# Mutations in a minibinder directed at Sediminimonas acylphosphatase

The target is acylphosphatase from Sediminimonas.

Target sequence: MTGISAKQVQISGRVQGVSYRAWAQRAARRRGIKGWVRNMPDGTVMAHLEGPQDAVRGLINDLRGGPAMASVKDIEQSPAAPEGAESFEVVG

Starting binder sequence: SLKNYILSKRQKKKLKEYLKKGGKKYYKEFKKIVLKLAKKKGVKLTKEEIDKIVYWLLLIFFPKIERGEKITEKEIERYVFRAYFNQ

Computed backbone of the complex, before any changes:
């Protein structure tokens, strides 16, 4: 409970159709982060990130890189309601 | 705190697009709940802060919005409280 952060992120750039969500899932799992990642109709990727504050911050930094075919232009963050997620899943 | 919590230029453009695509009723409903909770907590919000909170709510509730499903006031209120007024 103490130290758990929940964030929503919106990731812009060439991030759909380039295996970005699968890459993000692996990155989240490496850091023990729970939540989900989803393609949006506007071409961005959305994610819910729930875990220790330092790990969430580290993942957000990782997300700027992505897989080789991706090109991240920007990541916007928002506070999020904790979901109590037990895994990290690609949900759409 | 929510100070300087405002939409980027890209996000403002996306908000306008969402509103044109039928998002106005959800915007109004989300705004009502955000203002209700802000008043309860003694917090005054600027228009810019409200727009940013509601923009993110549109993104969070996108699956239900896409399917045309009803989003209950209790659902919205619980999320807004836990995301913005209980942290």
């Amino acid at each position: 409970m103490t130290g758990i952060s929940a964030k929503q992120v919106q990731i812009s750039g060439r991030v759909q159709g380039v295996s970005y969500r699968a890459w993000a899932q692996r990155a989240a799992r490496r850091r023990g982060i729970k939540g989900w990642v989803r393609n949006m109709p506007d071409g961005t990727v959305m994610a819910h990130l729930e875990g220790p504050q330092d790990a969430v911050r580290g993942l957000i930094n990782d997300l700027r890189g992505g897989p080789a075919m991706a090109s991240v232009k920007d990541i916007e963050q928002s506070p999020a309601a904790p979901e109590g997620a037990e895994s990290f899943e690609v949900v759409g | 705190s929510l100070k300087n919590y405002i939409l980027s230029k890209r996000q403002k453009k996306k908000l306008k697009e969402y509103l044109k695509k039928g998002g106005k009723k959800y915007y109004k409903e989300f705004k009502k709940i955000v203002l209700k909770l802000a008043k309860k907590k003694g917090v005054k919000l600027t228009k810019e802060e409200i727009d940013k909170i509601v923009y993110w709510l549109l993104l969070i509730f996108f699956p239900k919005i896409e399917r045309g499903e009803k989003i209950t006031e209790k659902e919205i209120e619980r999320y807004v409280f836990r995301a913005y007024f209980n942290q």

All structures and binding outcomes described here are computed predictions, not measurements.

## p.Lys14Arg and p.Ile60Val

The call on p.Lys14Arg with p.Ile60Val is better predicted binding. In the binder's first helix, Lys14 rests against target Asp42, whereas Arg14 hydrogen-bonds to target Gln10 and Ser12, as suits a guanidinium group with several donors. In the third helix, Val60 keeps the contact isoleucine makes with target Gln8. Binder Ser8 also gains a hydrogen bond to target Glu76. Neither mutation is tested alone, so the credit is shared, and the double mutant becomes the incumbent.

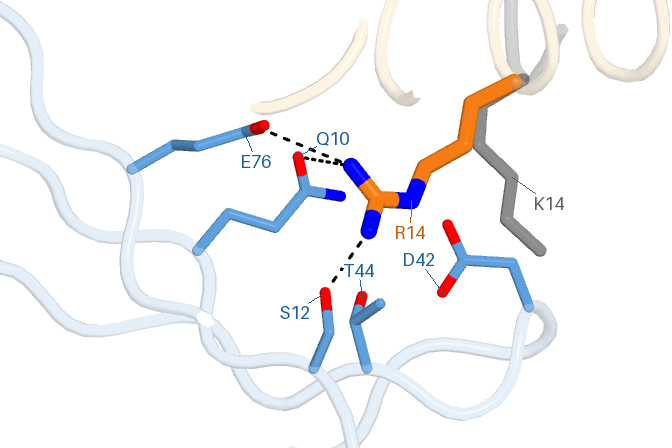
Close-up of p.Lys14Arg with target Gln10, Ser12, Asp42, Thr44 and Glu76, showing the old side chain in gray, the new in orange and target residues in blue. In every panel, a dashed line is a polar contact in that particular model; a bond that most other predictions lack is treated as absent in the text.

## p.Phe62Met

The predicted affinity of the p.Phe62Met mutant falls sharply. Phe62, in the third helix, lies against target Met40 and Pro41, and with methionine there the binder cannot be placed reliably. A flexible chain is probably a poor substitute for a flat, rigid ring on this nonpolar patch. Phe62 stays.

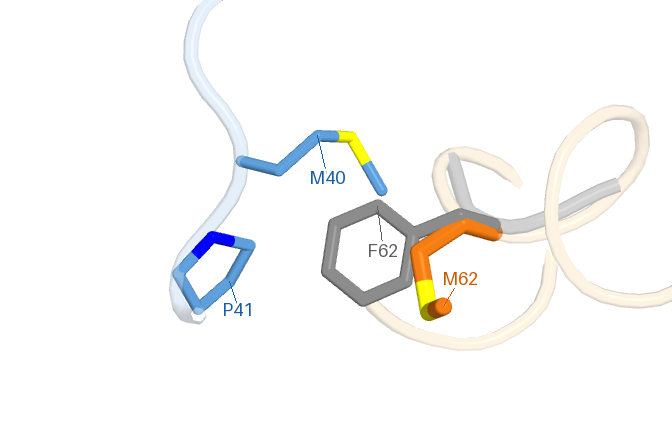
The p.Phe62Met mutation, overlaid on the earlier pose, with target Met40 and Pro41.

## p.Arg82Lys

With p.Arg82Lys, predicted binding remains about level with the incumbent. Arg82, in the fourth helix, touches target Ala81 and Pro82 and hydrogen-bonds to the Pro82 backbone; lysine retains only the Ala81 contact. Binder Ser8 also loses its bond to target Glu76, and Arg14 its packing against target Gln10. These losses appear to cost little here, but the mutation is not adopted.

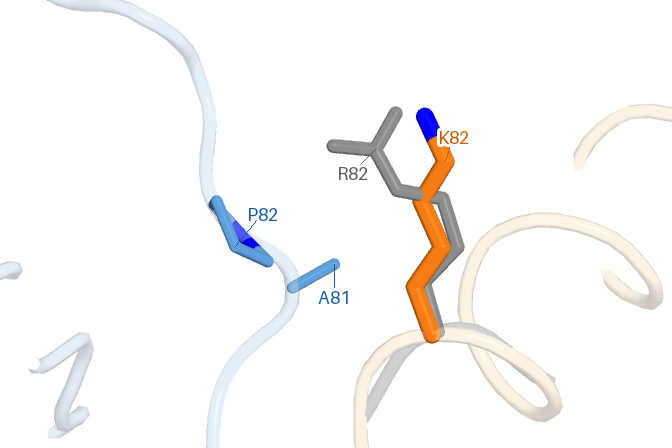
The p.Arg82Lys mutation with target Ala81 and Pro82.

## p.Gln11Leu

The p.Gln11Leu mutant shows greatly reduced binding in the model. Gln11, in the first helix, sits against target Glu76, and the leucine mutant has no dependable pose. A polar amide is plausibly a better neighbour for a carboxylate than a branched hydrocarbon is. The incumbent keeps Gln11.

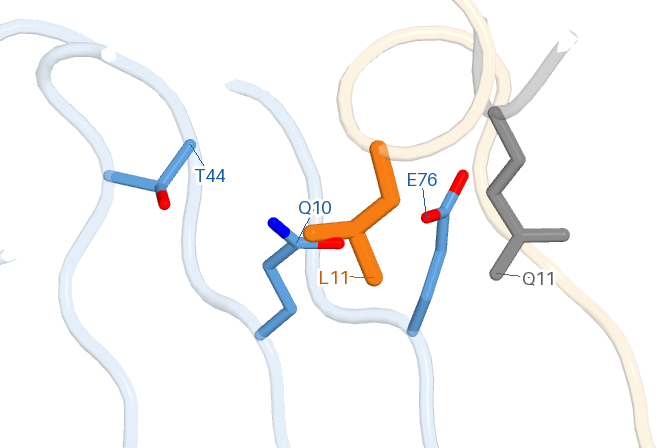
The p.Gln11Leu mutation, superposed on the earlier pose, with target Gln10, Thr44 and Glu76.

## p.Gln11Leu and p.Glu17Lys

Introducing p.Gln11Leu together with p.Glu17Lys greatly lowers predicted affinity. Binder Glu17, also in the first helix, has no persistent contact with the target, and the double mutant's position is uncertain. Reversing this charge does not rescue Leu11, which alone could account for the result. Both mutations are discarded.

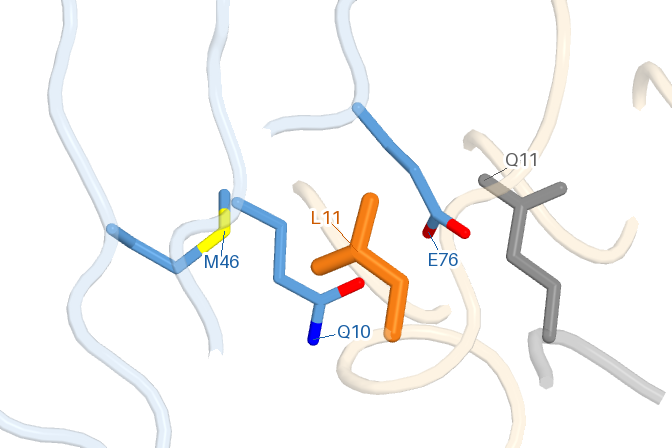
The p.Gln11Leu mutation of this pair, on the earlier pose, with target Gln10, Met46 and Glu76.

## p.Gln11Leu and p.Phe62Tyr

For p.Gln11Leu with p.Phe62Tyr, the prediction is much worse binding. The pair alters both the residue facing target Glu76 and the ring on target Met40 and Pro41, and no trustworthy complex emerges. Because Leu11 is already so damaging, the mutant says little about tyrosine. The incumbent stands.

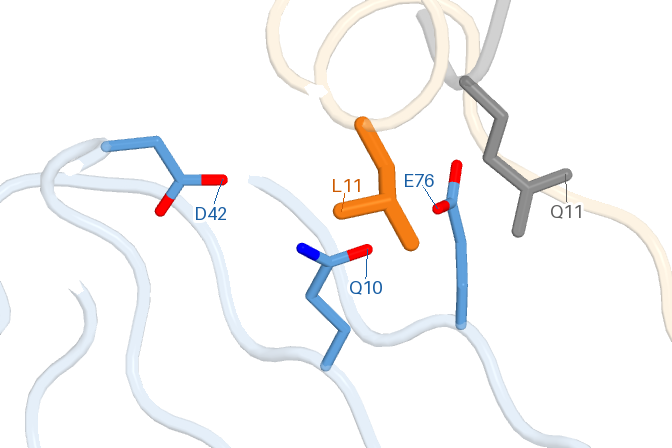
The p.Gln11Leu mutation of this pair, overlaid on the earlier pose, with target Gln10, Asp42 and Glu76.

## p.Tyr18Ile and p.Tyr55Leu

The computed affinity of the mutant carrying p.Tyr18Ile and p.Tyr55Leu drops steeply. Tyr18 in the first helix and Tyr55 in the third each combine packing with a hydrogen bond, to target Asp42 and Gln10 respectively. Their aliphatic replacements offer neither ring nor hydroxyl, and the binding mode is left unresolved. The damage cannot be apportioned, and both tyrosines are retained.

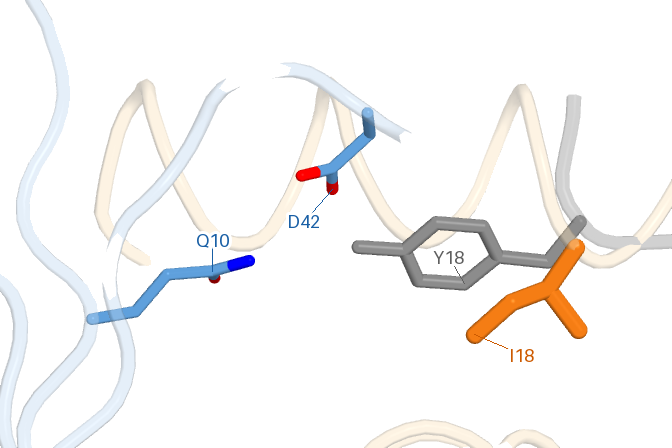
The p.Tyr18Ile mutation, placed on the earlier pose, with target Gln10 and Asp42.

## p.Tyr84Asn

Relative to the incumbent, modelled binding deteriorates severely with p.Tyr84Asn. Tyr84, in the fourth helix, hydrogen-bonds to target Ser78 and lies against Pro79. The asparagine mutant gives no reliable pose and is set aside. Asparagine can form hydrogen bonds, but is probably too short to serve both partners.

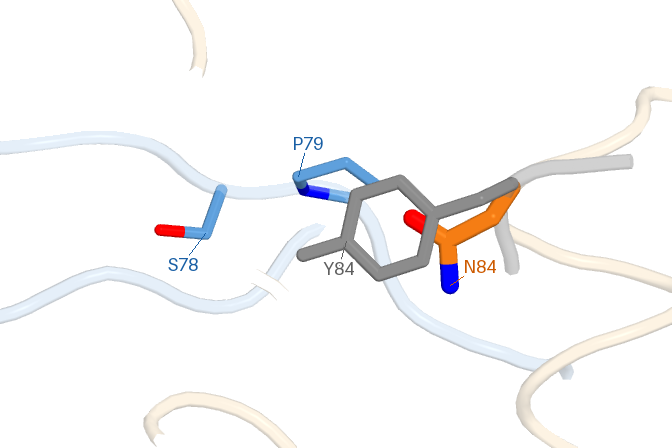
The p.Tyr84Asn mutation with target Ser78 and Pro79.

## p.Tyr84His

The p.Tyr84His mutant shows far weaker predicted binding. Histidine offers a polar aromatic ring to target Ser78 and Pro79, yet the binder's placement is again uncertain. Taken with asparagine, this suggests that the site needs tyrosine's length and larger ring, and Tyr84 remains.

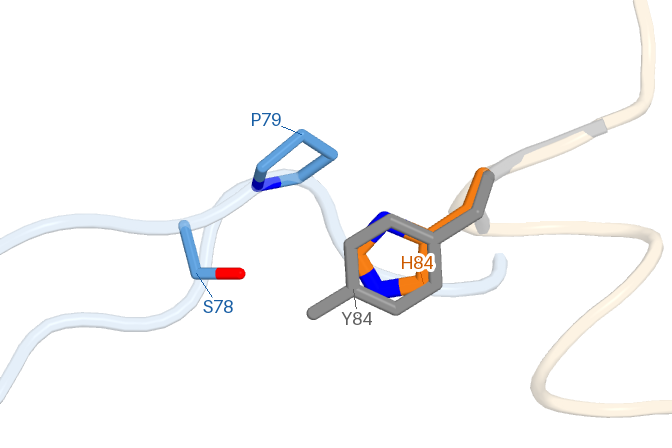
The p.Tyr84His mutation with target Ser78 and Pro79.

## p.Tyr55Ser

Introducing p.Tyr55Ser markedly lowers computed affinity. Serine preserves a hydroxyl but holds it near the backbone, presumably out of reach of target Gln10, and no credible pose results. As with leucine, the ring that packs against Gln10 is gone. This mutant shows that replacing Tyr55 alone can undo the modelled complex, and it is not kept.

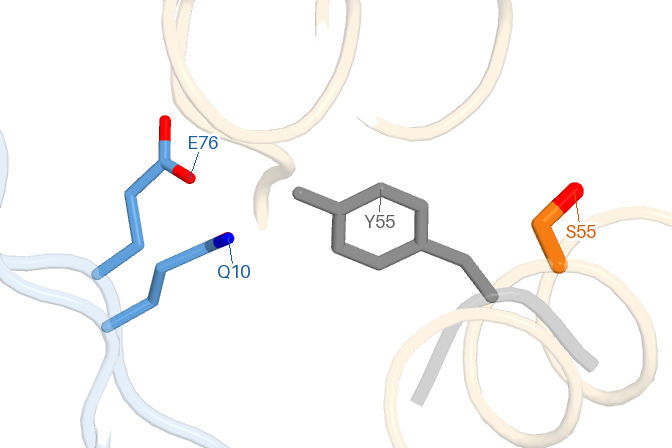
The p.Tyr55Ser mutation, superposed on the earlier pose, with target Gln10 and Glu76.

## p.Leu59Val

The call on p.Leu59Val is much worse predicted binding. Both leucine and valine at this third-helix position touch target Met46, while binder Tyr5 loses its hydrogen bond to target Ser78. The contacts do not readily explain so large a decline. Valine is shorter and less favourable in helices, so it may seat the helix less well. Leu59 is retained.

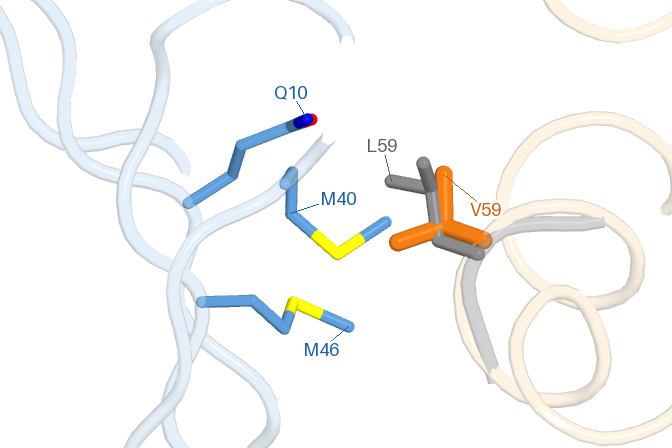
The p.Leu59Val mutation with target Gln10, Met40 and Met46.

## p.Lys21Met

The predicted affinity of the p.Lys21Met mutant increases. Lys21, in the first helix, makes no lasting target contact, but methionine settles against target Pro41. Binder Tyr18 gains packing with target Met40 and Pro41, and Arg14 trades its packing on target Gln10 for Thr44; the bond from binder Ser8 to target Glu76 disappears. Fuller nonpolar coverage around Pro41 is the likely benefit. This mutant becomes the incumbent.

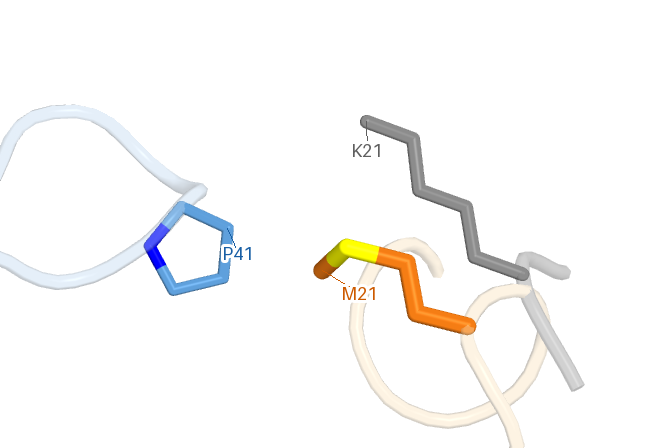
The p.Lys21Met mutation with target Pro41.

## p.Arg10Lys and p.Arg14Met

Against the new incumbent, predicted binding declines with p.Arg10Lys and p.Arg14Met. Arg10, in the first helix, only grazes target Ser12, Lys73 and Asp74, and lysine merely brushes Ser12. Arg14 by now hydrogen-bonds to target Ser12, forms a salt bridge with Asp42 and touches Thr44, whereas methionine only rests on Asp42. A new salt bridge from binder Lys52 to target Glu76 does not compensate. Losing Arg14's polar contacts is the likelier cause, although the mutations are not separated. Neither is adopted.

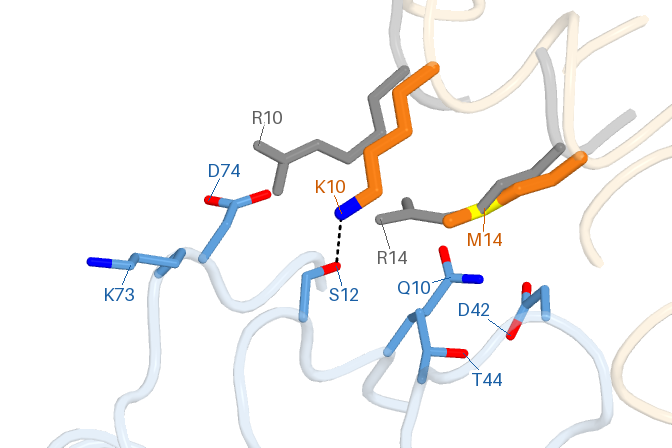
The p.Arg14Met and p.Arg10Lys mutations with target Gln10, Ser12, Asp42, Thr44, Lys73 and Asp74.

## p.Glu17Lys

The p.Glu17Lys mutant shows essentially unchanged binding in the model. Unlike glutamate, lysine reaches target Pro41 and Asp42, but it forms no salt bridge with the latter. Added contact at this apparently peripheral position brings no clear benefit, and the incumbent keeps Glu17.

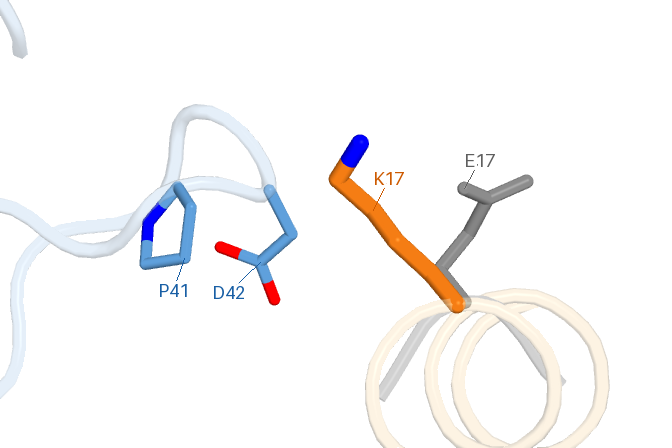
The p.Glu17Lys mutation with target Pro41 and Asp42.

## p.Phe62Tyr

Introducing p.Phe62Tyr by itself greatly lowers predicted affinity. Phe62 in this incumbent touches target Pro41; tyrosine touches both Met40 and Pro41, while binder Tyr18 loses its contact with Pro41. These shifts hardly account for the size of the loss, though the added hydroxyl may be poorly accommodated in nonpolar surroundings. Together with methionine, the result suggests a need for an unsubstituted ring, and Phe62 stays.

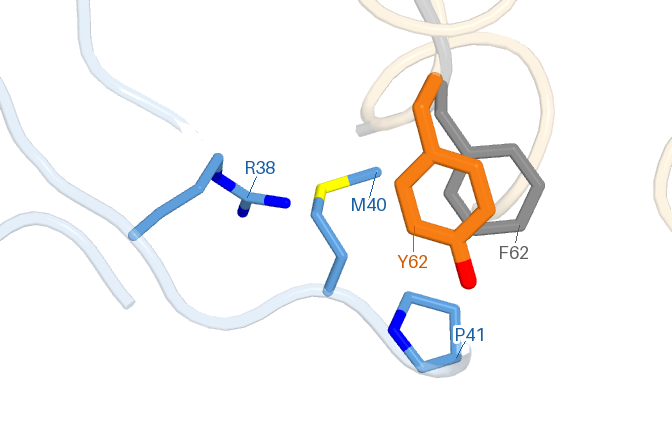
The p.Phe62Tyr mutation with target Arg38, Met40 and Pro41.

## p.Arg82Lys on the Met21 background

On this background, the prediction for p.Arg82Lys is worse binding. Lysine again keeps target Ala81 while giving up both the packing and the backbone hydrogen bond at Pro82. This time binder Tyr18 also leaves target Pro41. Since the same mutation is neutral earlier, arginine's advantage seems to depend on the rest of the interface. Arg82 is retained.

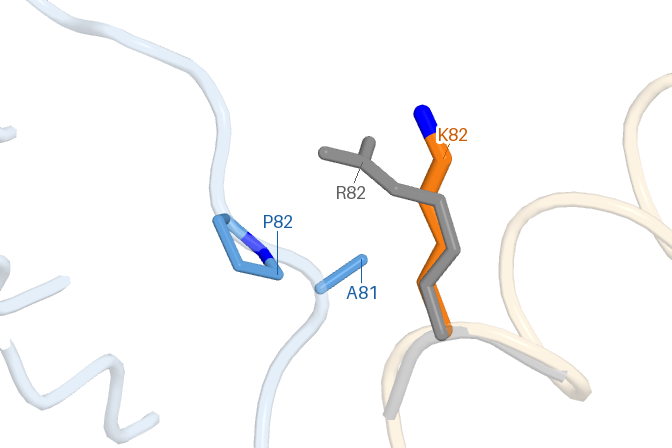
The p.Arg82Lys mutation on the Met21 background with target Ala81 and Pro82.

## p.Tyr5Phe

The computed affinity of the p.Tyr5Phe mutant rises. Tyr5, in the binder's N-terminal loop, hydrogen-bonds to target Ser78; phenylalanine gives up that bond and packs against Ser78 and Pro79. Binder Lys52 also gains a salt bridge to target Glu76. Close ring packing thus appears more useful here than the hydroxyl, and the salt bridge may contribute. The mutant becomes the incumbent.

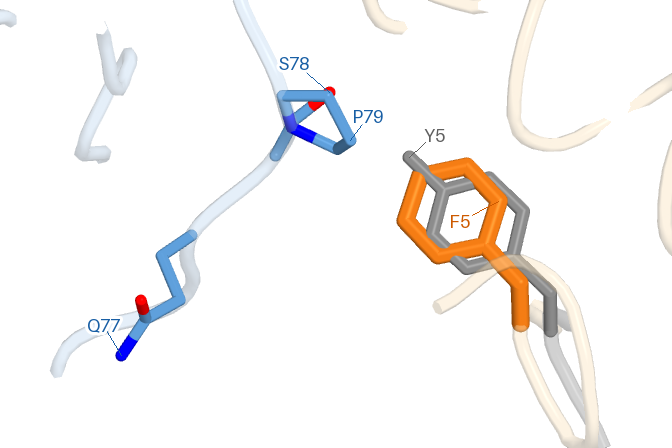
The p.Tyr5Phe mutation with target Gln77, Ser78 and Pro79.

## p.Gln11Leu on the Phe5 background

Relative to this incumbent, predicted binding deteriorates severely with p.Gln11Leu. Gln11 still lies against target Glu76, and leucine once more leaves the binder without a dependable pose. The gains elsewhere apparently do not offset a hydrocarbon beside this acidic residue, and the mutation is rejected.

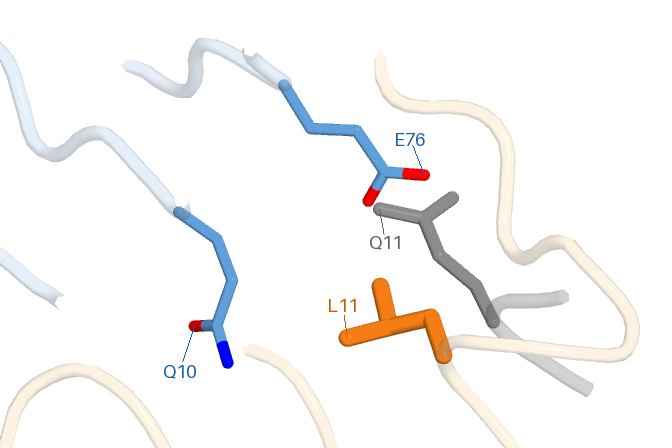
The p.Gln11Leu mutation, overlaid on the earlier pose, with target Gln10 and Glu76.

## The resulting design and what the target favours

The best design overall carries p.Tyr5Phe, p.Lys14Arg, p.Lys21Met and p.Ile60Val. It is predicted to bind far better than the starting binder, and its interface is modelled with confidence.

Final binder sequence: SLKNFILSKRQKKRLKEYLKMGGKKYYKEFKKIVLKLAKKKGVKLTKEEIDKIVYWLLLVFFPKIERGEKITEKEIERYVFRAYFNQ

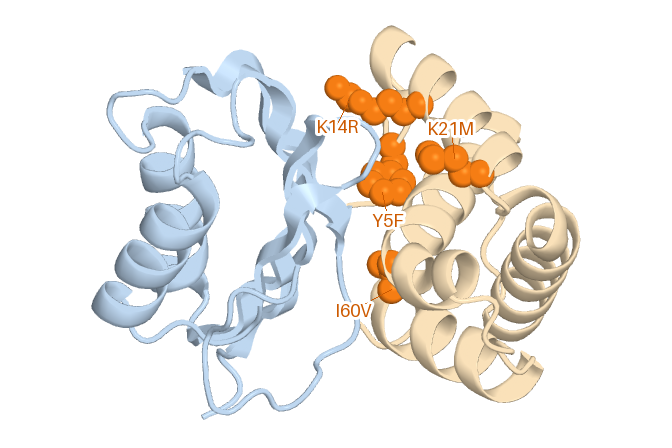
The whole final complex, with the target in pale blue, the binder in pale orange and side chains that differ from the start as orange spheres.

The predictions favour a binder that covers the target's strands with large side chains. Binder Trp56 spans target Gln8 to Gln10, Met46 and Glu76 to Ser78, although no mutant tests it. Beside it, Leu59 suits target Met46, Val60 suffices at target Gln8, and Tyr55 supplies a ring and hydroxyl for target Gln10.

Around target Met40 and Pro41, the predictions favour nonpolar packing from binder Phe62 and Met21, joined by the ring of Tyr18. The nearby polar residues take polar partners: Tyr18 and Arg14 for target Asp42, and Arg14 for target Ser12. Target Glu76 is met by binder Gln11 and Lys52.

At target Ser78 and Pro79, the preferred arrangement is a plain aromatic ring at binder position 5 and a full tyrosine at 84. Binder Tyr79, Arg82 and Ala83 cover the adjoining target loop, where arginine reaches the Pro82 backbone.

The predictions argue against leucine at binder position 11, smaller residues at 55, 59 and 84, and methionine or tyrosine at 62. Less firmly, they disfavour replacing Arg14 or Arg82. Neither an added contact nor a conservative substitution is enough to ensure that predicted binding holds.